The binder covers a patch made mostly of loops, with a few helical residues, on a C40 family peptidase from Streptomyces. This surface mixes tyrosine rings, small polar side chains, exposed backbone and charges of both signs. Every structure and outcome here is a computer prediction, and none is an experimental measurement.

The target, possibly one domain of the protein: LGDDSSASGRAAAAFSAAQSKIGSPYVYGASGPSSYDCSGLTSWAYAQAGVSIPRTSEAQAGIGTRLTRSQLQVGDLVFFFNDLHHVGLYAGNGQILHAPRTGTVVRYESMDTIGGPFMFGVRV

The starting antibody Fv: VH: QVKLVESGGGVVQPGRSLRLSCEASGFTFSNSMDHWVRQAPGKGLEWVAVIYDDGGDTYYADSVKGRFTISRDNSKNTVFMQMDSLRAEDTAVYYCHRFAVENDEQFYYWGQGTLVTVSS VL: DIQMTQSPSTLSASVGDRVTITCRASQFNVGELAWYQQKPGKAPKLLIYKVSELASGVPSRFSGSGSETHFTLTISSLQPDDVATYYCQESSHRGLTFGQGTKVEIK

Here is the predicted structure of the unmutated complex.
């Protein structure tokens, strides 16, 4: 959907890259190409779109303007928990694409079932 | 075959400084996180600091923020911790701990520790 | 911040007993969970990583299980060599959190 000169173009490319990794195992500390943790997936995905973002979810939360839930677009970073320890890519329709935790895989999940509060989004 | 060796511990007066070193030998990992973990006499393990290999991101326990600085020299495969404004409560054995991921496998390495004693 | 609450603080059991140590995380979505054994004067020794994976060289009587906020370390048949203090460790991107430890004794 995105234009290559816009944030939506970068976000669409990053989201498409992350989709190619659905089913990849969660491994704490991993950032690809075979396994990921939460911010490892997001940083890898944006690197495929030519954009470098920080490695940790907490640092990623500081790289742009904070977005409300209604402002989210596909590919935006979405942060959870008061300490911002979890991040995924907005997938539309209240869903995220993320690497959740040990014992799971990169998958879609409702923002309402993460186990902690949505805090804000960030557009890369 | 990876071995971590800490050095730089000793006895110092409150308010003074020490610099700890942790030299790794064996093979070099990318995609690693290096920690300092301490244990006061008779107490449990307490995390102190971490440094990431991929840009030098660092995080600190609240008890040491502003006083301790973790750093690393990848060319020497060595992690440092500069400890300033030392207090009696910093007395502990300090362990170097490397966590690495390679080929989807996690590797946990620990040194044997170096003792820091802060007393008059 | 995640807090790890370990129980019991001290455990006394006979040789051959099955023992269970628990850790509870204060937050859902714990990233990584490991267990360590530590004997006096020694560095921590990894027993379990990735919640349930046995570390190399660790006897098969040790096992780990759990998910979300509740995790357990089990020793299926306690041996004299298992007298030690055990710690759970949670890993996050901002650092590590250890449980307060469980001292295991033979009675």
């Amino acid at each position: 959907l995105g234009d290559d000169s816009s944030a939506s173009g970068r976000a669409a490319a990053a989201f498409s890259a992350a989709q190619s990794k659905i089913g990849s195992p969660y491994v704490y500390g991993a950032s690809g190409p075979s396994s990921y943790d939460c911010s490892g997936l997001t940083s890898w995905a944006y690197a495929q779109a030519g954009v470098s973002i920080p490695r940790t979810s907490e640092a990623q939360a500081g790289i742009g303007t904070r977005l409300t839930r209604s402002q989210l677009q596909v590919g935006d970073l979405v942060f959870f928990f008061n300490d911002l320890h979890h991040v995924g890519l907005y997938a539309g329709n209240g869903q995220i694409l993320h690497a959740p935790r040990t014992g799971t895989v990169v998958r879609y999940e409702s923002m309402d079932t993460i186990g902690g509060p949505f805090m804000f989004g960030v557009r890369v | 075959q990876v071995k971590l060796v800490e050095s730089g511990g000793g006895v110092v007066q409150p308010g003074r400084s020490l610099r700890l070193s942790c030299e790794a030998s064996g093979f070099t990992f990318s995609n690693s996180m290096d920690h300092w973990v301490r244990q006061a006499p008779g107490k449990g393990l307490e995390w102190v600091a971490v440094i990431y290999d991929d840009g030098g991101d660092t995080y600190y326990a609240d008890s040491v923020k502003g006083r301790f600085t973790i750093s690393r020299d990848n060319s020497k495969n060595t992690v440092f911790m500069q400890m300033d404004s030392l207090r009696a409560e910093d007395t502990a054995v300090y362990y170097c701990h490397r966590f690495a991921v390679e080929n989807d496998e996690q590797f946990y390495y620990w040194g044997q520790g170096t003792l820091v004693t802060v007393s008059s | 911040d995640i807090q790890m609450t370990q129980s019991p603080s001290t455990l006394s059991a006979s040789v051959g007993d099955r023992v269970t140590i628990t850790c509870r995380a204060s937050q859902f979505n714990v990233g990584e969970l490991a267990w360590y054994q530590q004997k006096p004067g020694k560095a921590p020794k990894l027993l379990i990583y990735k919640v349930s994976e046995l570390a190399s060289g660790v006897p098969s009587r040790f096992s780990g299980s759990g998910s979300e906020t509740h995790f357990t370390l089990t020793i299926s048949s306690l041996q004299p060599d298992d007298v030690a203090t055990y710690y759970c460790q949670e890993s996050s991107h901002r650092g590590l959190t250890f449980g307060q430890g469980t001292k295991v004794e033979i009675k």

Numbering runs sequentially along each chain, with no antibody scheme. Binder residues are marked heavy or light. Initially, heavy CDR-H2 lies against target R55 and T56, CDR-H3 follows target V27 to A30, and both chains surround target Y28. Each step is compared with the reference, the best design so far.

Heavy D57S with light S91A+H93E ranks higher and becomes the reference. In CDR-L3, light H93 hydrogen-bonds to target D37 and S39; the glutamate leaves D37, keeps S39 and adds a bond to the target S57 backbone, whose amide could suit a carboxylate. Light A91 rests against target Y28 as the serine does, and heavy S57 in CDR-H2 still only grazes the target. No substitution can be credited separately.

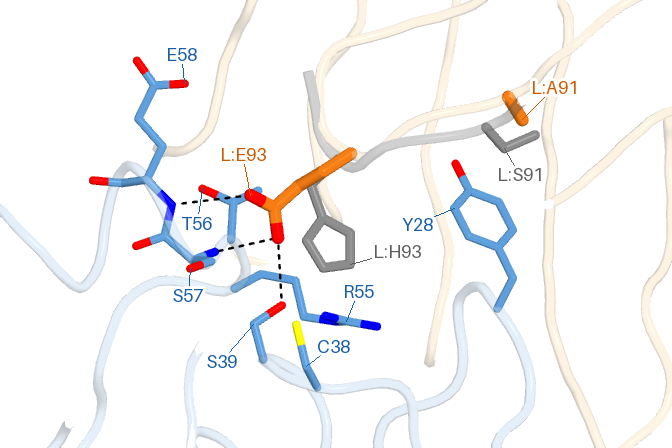
Light H93E and S91A near target Y28, S39, T56 and S57, with old side chains gray, new ones orange and target residues blue. The close-ups each come from a single predicted structure, whose polar contacts are dashed; the text goes by what most predictions agree on, which may be fewer bonds.

With heavy Y59F, the modelled interaction gets weaker, and the reference stands. This CDR-H2 tyrosine both leans on target T56 and hydrogen-bonds to it. Phenylalanine keeps that packing and touches target E58 but lacks the hydroxyl, suggesting that the hydrogen bond matters.

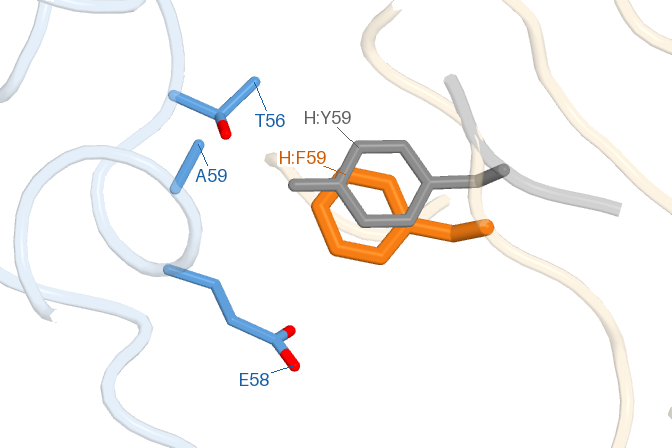
Heavy Y59F beside target T56, E58 and A59.

Heavy Y59S is a predicted loss and is set aside. Serine offers a hydroxyl but makes no lasting target contact. The tyrosine ring probably serves to hold its hydroxyl within reach of target T56.

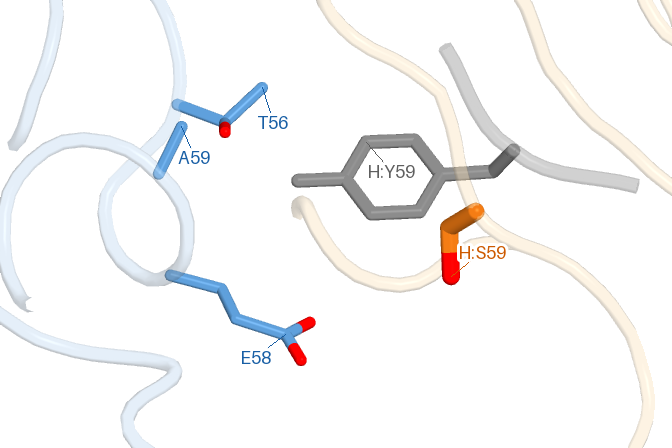
Heavy Y59S with target T56, E58 and A59.

Heavy Y52D+V101F ranks far lower and is discarded. In the reference, heavy Y52 of CDR-H2 lies against target R55 and T56, and heavy V101 of CDR-H3 against target G29 and A30. The model cannot place the variant reliably, so its contacts are unknown. Losing one ring or crowding in another could be responsible.

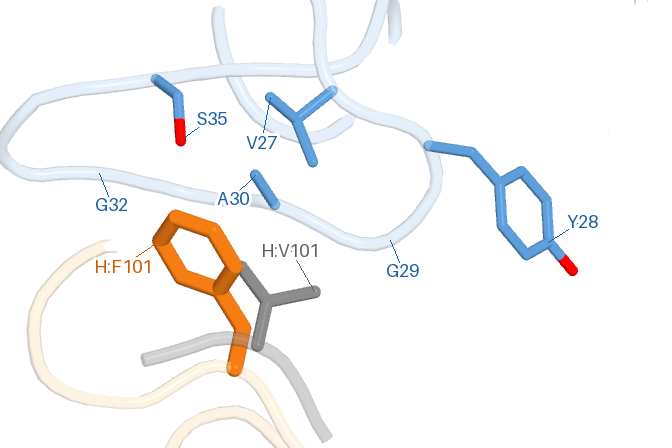
Heavy V101F, laid onto the earlier pose, near target V27, Y28, G29 and A30.

Heavy G56I brings a predicted gain and is carried forward. Neither residue at this CDR-H2 position keeps contact with the target, so the contacts offer no explanation. Replacing a flexible glycine might steady the loop, but that is conjecture.

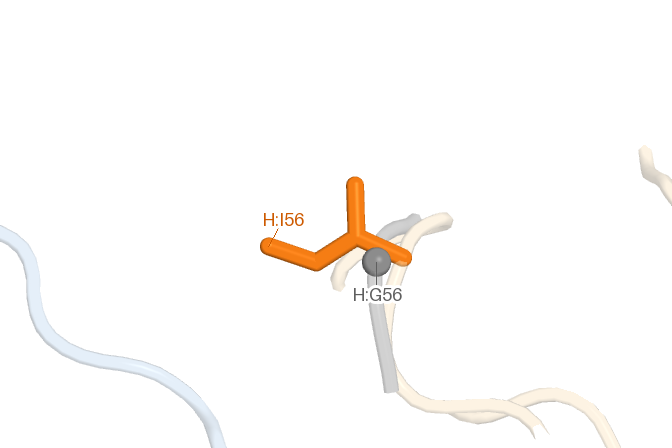
Heavy G56I, with no target residue close enough to draw.

Heavy Y59S with light S92K is less likely to bind, by the model, and is dropped. Heavy 59 again loses target T56, while heavy D54 comes off target R55. Light K92 in CDR-L3 retains the serine's hydrogen bond to target Y28, which uses the binder's backbone. Y59S, already unfavorable alone, may account for the result.

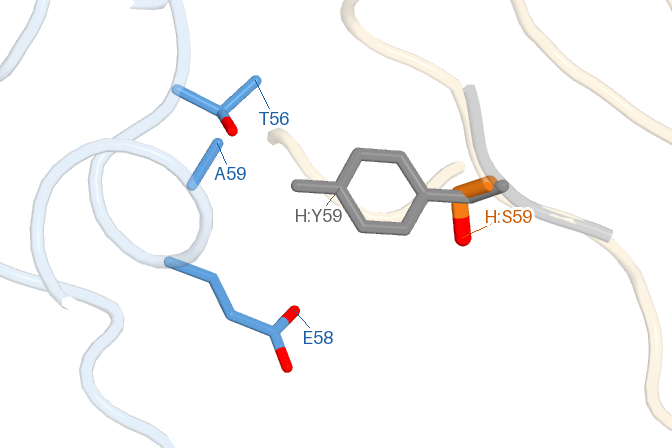
Heavy Y59S next to target T56, E58 and A59.

For heavy Y52D+Y59H the predicted loss is large, leaving the reference in place. Heavy D52 only brushes target T56, where the tyrosine covers both R55 and T56, and heavy H59 bonds to target E58 instead of T56. Heavy N31 also loses its bonds to the target backbone, and heavy M33 leaves target Y28. Removing both tyrosines seems to loosen the heavy chain's hold more widely.

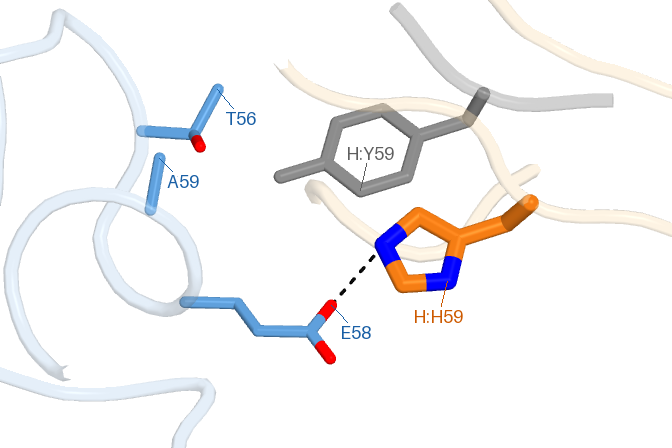
Heavy Y59H near target T56, E58 and A59.

Heavy F29S with light V30N makes the modelled interaction stronger, giving a new reference. In CDR-L1, light V30 has no persistent contact, whereas the asparagine hydrogen-bonds to target Y26 and, through its backbone, to target T102. A polar amide plausibly suits this site, although heavy F29S in CDR-H1, out of contact before and after, could contribute indirectly.

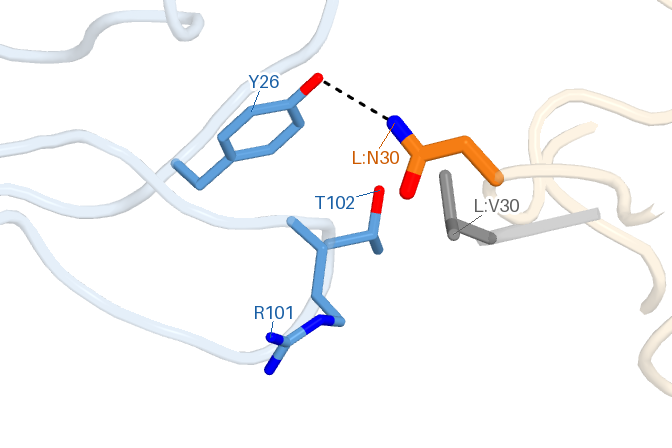
Light V30N among target Y26, R101 and T102.

Heavy D53Q+E105I with light S52T ranks much lower and is not kept. The binder adopts another pose: heavy D53 in CDR-H2 skims target R55, but the glutamine skims target G115. Heavy 105 in CDR-H3 and light 52 in CDR-L2 stay out of contact. The two lost acids might support loop shape or charge balance, though the contacts do not identify a cause.

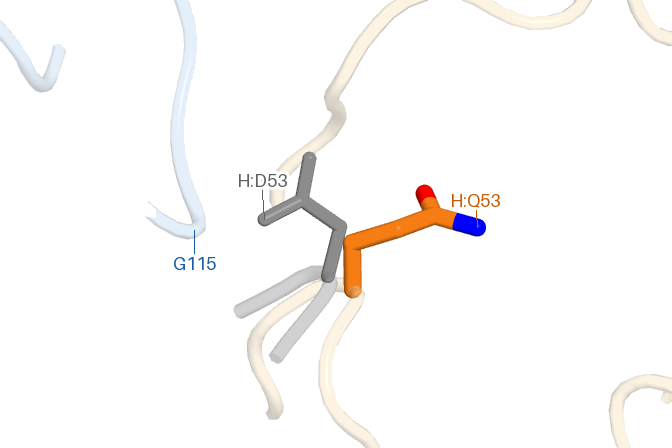
Heavy D53Q and target G115, with the old binder laid onto the new pose.

Heavy D53S+S57A+D104Y weakens the modelled interaction, so the reference holds. Heavy D104 in CDR-H3 hydrogen-bonds to target S34 and S35; tyrosine lies against them and target P25 without those bonds. Heavy A57 gives up the bond that the serine now makes to the target R55 backbone, and heavy positions 53 and 54 lose touch with R55. The added packing apparently does not repay these losses.

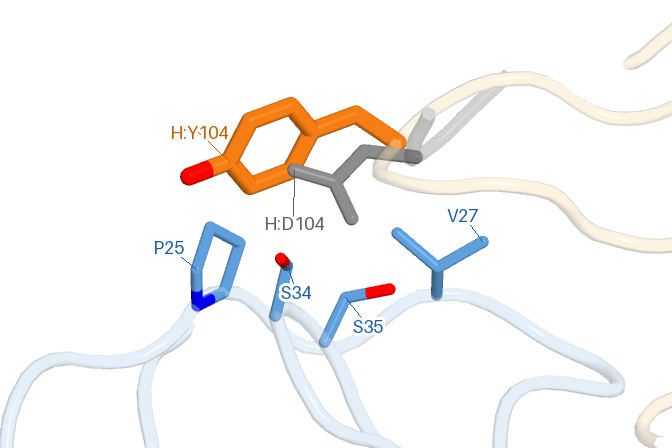
Heavy D104Y alongside target P25, S34 and S35.

Heavy D54I+D104T is far less likely to bind, by the model, and goes no further. The reference uses heavy D54 in CDR-H2 to lie against target R55 and bond to its backbone, and heavy D104 to engage target S34 and S35. No dependable pose emerges for the variant. Either aspartate, or both, may be needed to anchor its loop.

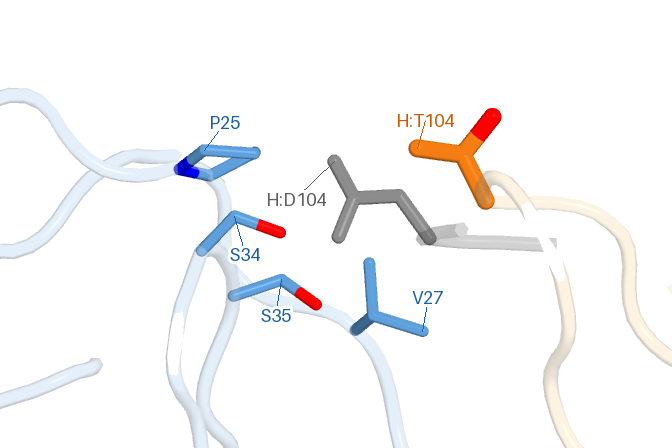
Heavy D104T, laid onto the earlier pose, near target S34 and S35.

A large predicted loss follows heavy N31Y+Y59Q, which is rejected. Heavy N31 in CDR-H1 bonds to the target S31 side chain and the backbone of S31 and G32. Tyrosine instead touches target G29 and bonds to target R55, while heavy Q59 trades target T56 for E58. The new hydrogen bonds seem poor replacements, though the blame cannot be divided.

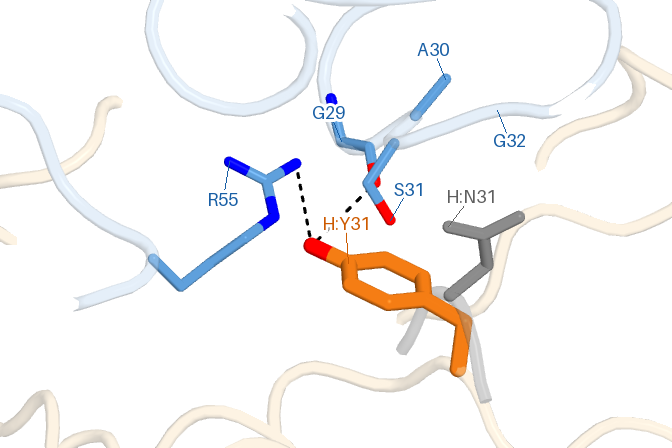
Heavy N31Y with target G29, S31, G32 and R55.

Light N29D+S52T ranks about level, and the reference is retained. Neither position, in CDR-L1 and CDR-L2 respectively, holds a target contact before or after. Light N30 loses its bond to target Y26, hinting that this bond is dispensable.

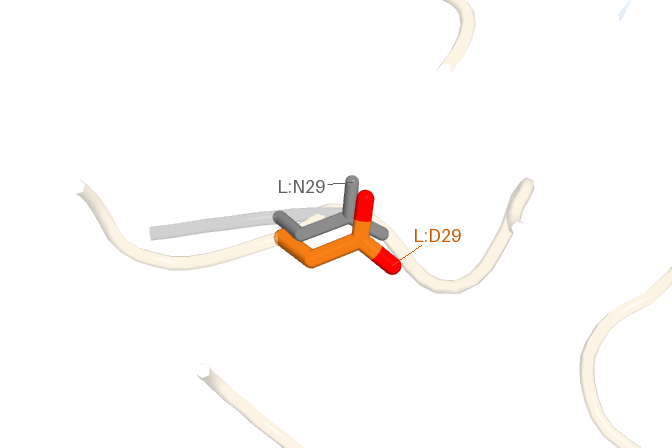
Light N29D, with no target residue near enough to show.

Heavy V101A ranks lower and is left behind. Valine lies against target V27, G29 and A30, but alanine no longer reaches V27, and nearby heavy D104 stops packing against target S34 and S35. The branched side chain probably fills this space and helps seat CDR-H3.

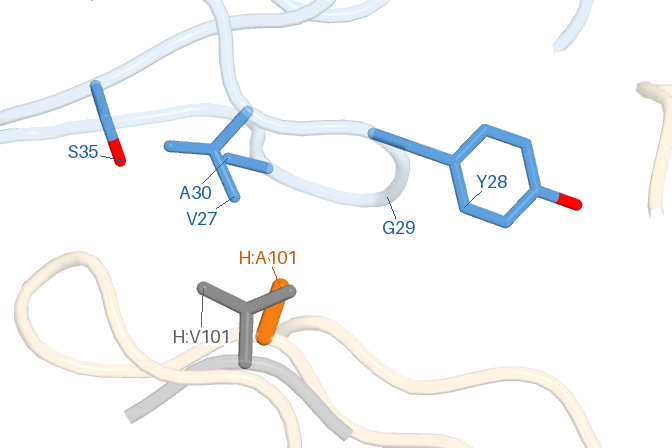
Heavy V101A facing target V27, G29 and A30.

Heavy M33R leaves the modelled interaction essentially unchanged and is not adopted. In CDR-H1, methionine's packing against target Y28 gives way to a hydrogen bond, but the arginine sits near the positive target R55. Attraction and repulsion may cancel. The bond from light N30 to target Y26 again disappears without evident cost.

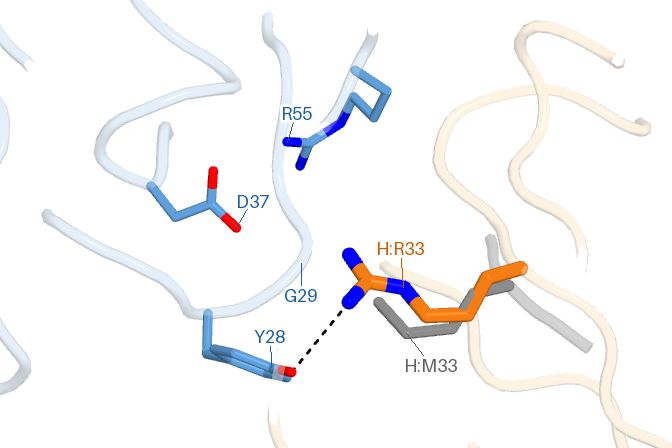
Heavy M33R near target Y28 and R55.

With heavy Y59T and light E32D+S92R, the modelled interaction gets much weaker, and the reference stays. Heavy T59 loses target T56. In CDR-L1, light D32 still touches target Y28 but lacks the glutamate's bond to target T102, presumably because it is shorter. Light R92 preserves the backbone bond to target Y28. Lost reach on both chains is a plausible explanation.

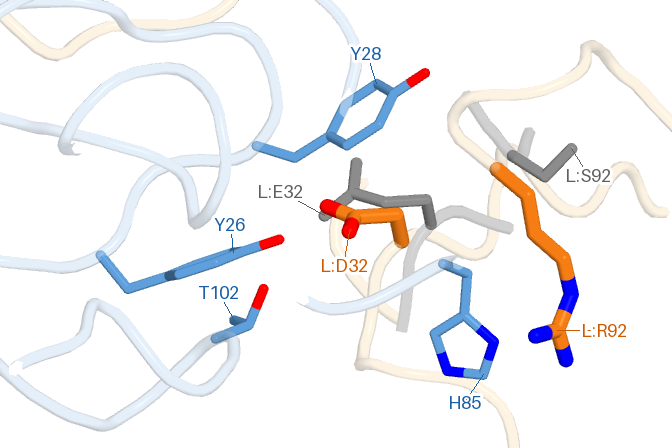
Light E32D and S92R around target Y26, Y28 and T102.

The best design carries heavy F29S+G56I+D57S and light V30N+S91A+H93E. It ranks far above the start, with a confidently predicted interface.

Its sequence: VH: QVKLVESGGGVVQPGRSLRLSCEASGFTSSNSMDHWVRQAPGKGLEWVAVIYDDGISTYYADSVKGRFTISRDNSKNTVFMQMDSLRAEDTAVYYCHRFAVENDEQFYYWGQGTLVTVSS VL: DIQMTQSPSTLSASVGDRVTITCRASQFNNGELAWYQQKPGKAPKLLIYKVSELASGVPSRFSGSGSETHFTLTISSLQPDDVATYYCQEASERGLTFGQGTKVEIK

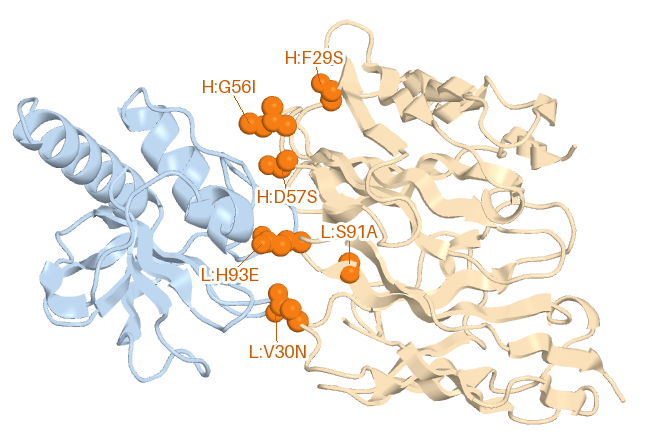
The whole final complex, with the target pale blue, the binder pale orange and side chains that differ from the start as orange spheres.

The predictions favor a binder that surrounds target Y28 and grips the neighboring loops with hydrogen bonds. Heavy M33 and F99 and light E32 and A91 pack around that ring, while heavy Q106 and light S92 bond to the same residue. The clearest preferences, from single substitutions, are tyrosine at heavy 59, supplying both reach and a hydroxyl for target T56, and valine over alanine at heavy 101, against target V27, G29 and A30. Isoleucine is also favored over glycine at heavy 56, for reasons the contacts leave open.

Combined substitutions give softer support for aromatic heavy Y52 and compact polar heavy D54 and S57 around target R55, heavy N31 at target S31 and G32, and heavy D104 at target S34 and S35. They likewise favor polar light N30 and long, acidic light E32 at target T102, and light E93 at the target S57 and E58 backbone, beside the untested salt bridge from light R94 to target E58. The changes to avoid, by these predictions, are replacing the CDR-H2 tyrosines, stripping the heavy loops of their aspartates, and trading established hydrogen bonds for bulk.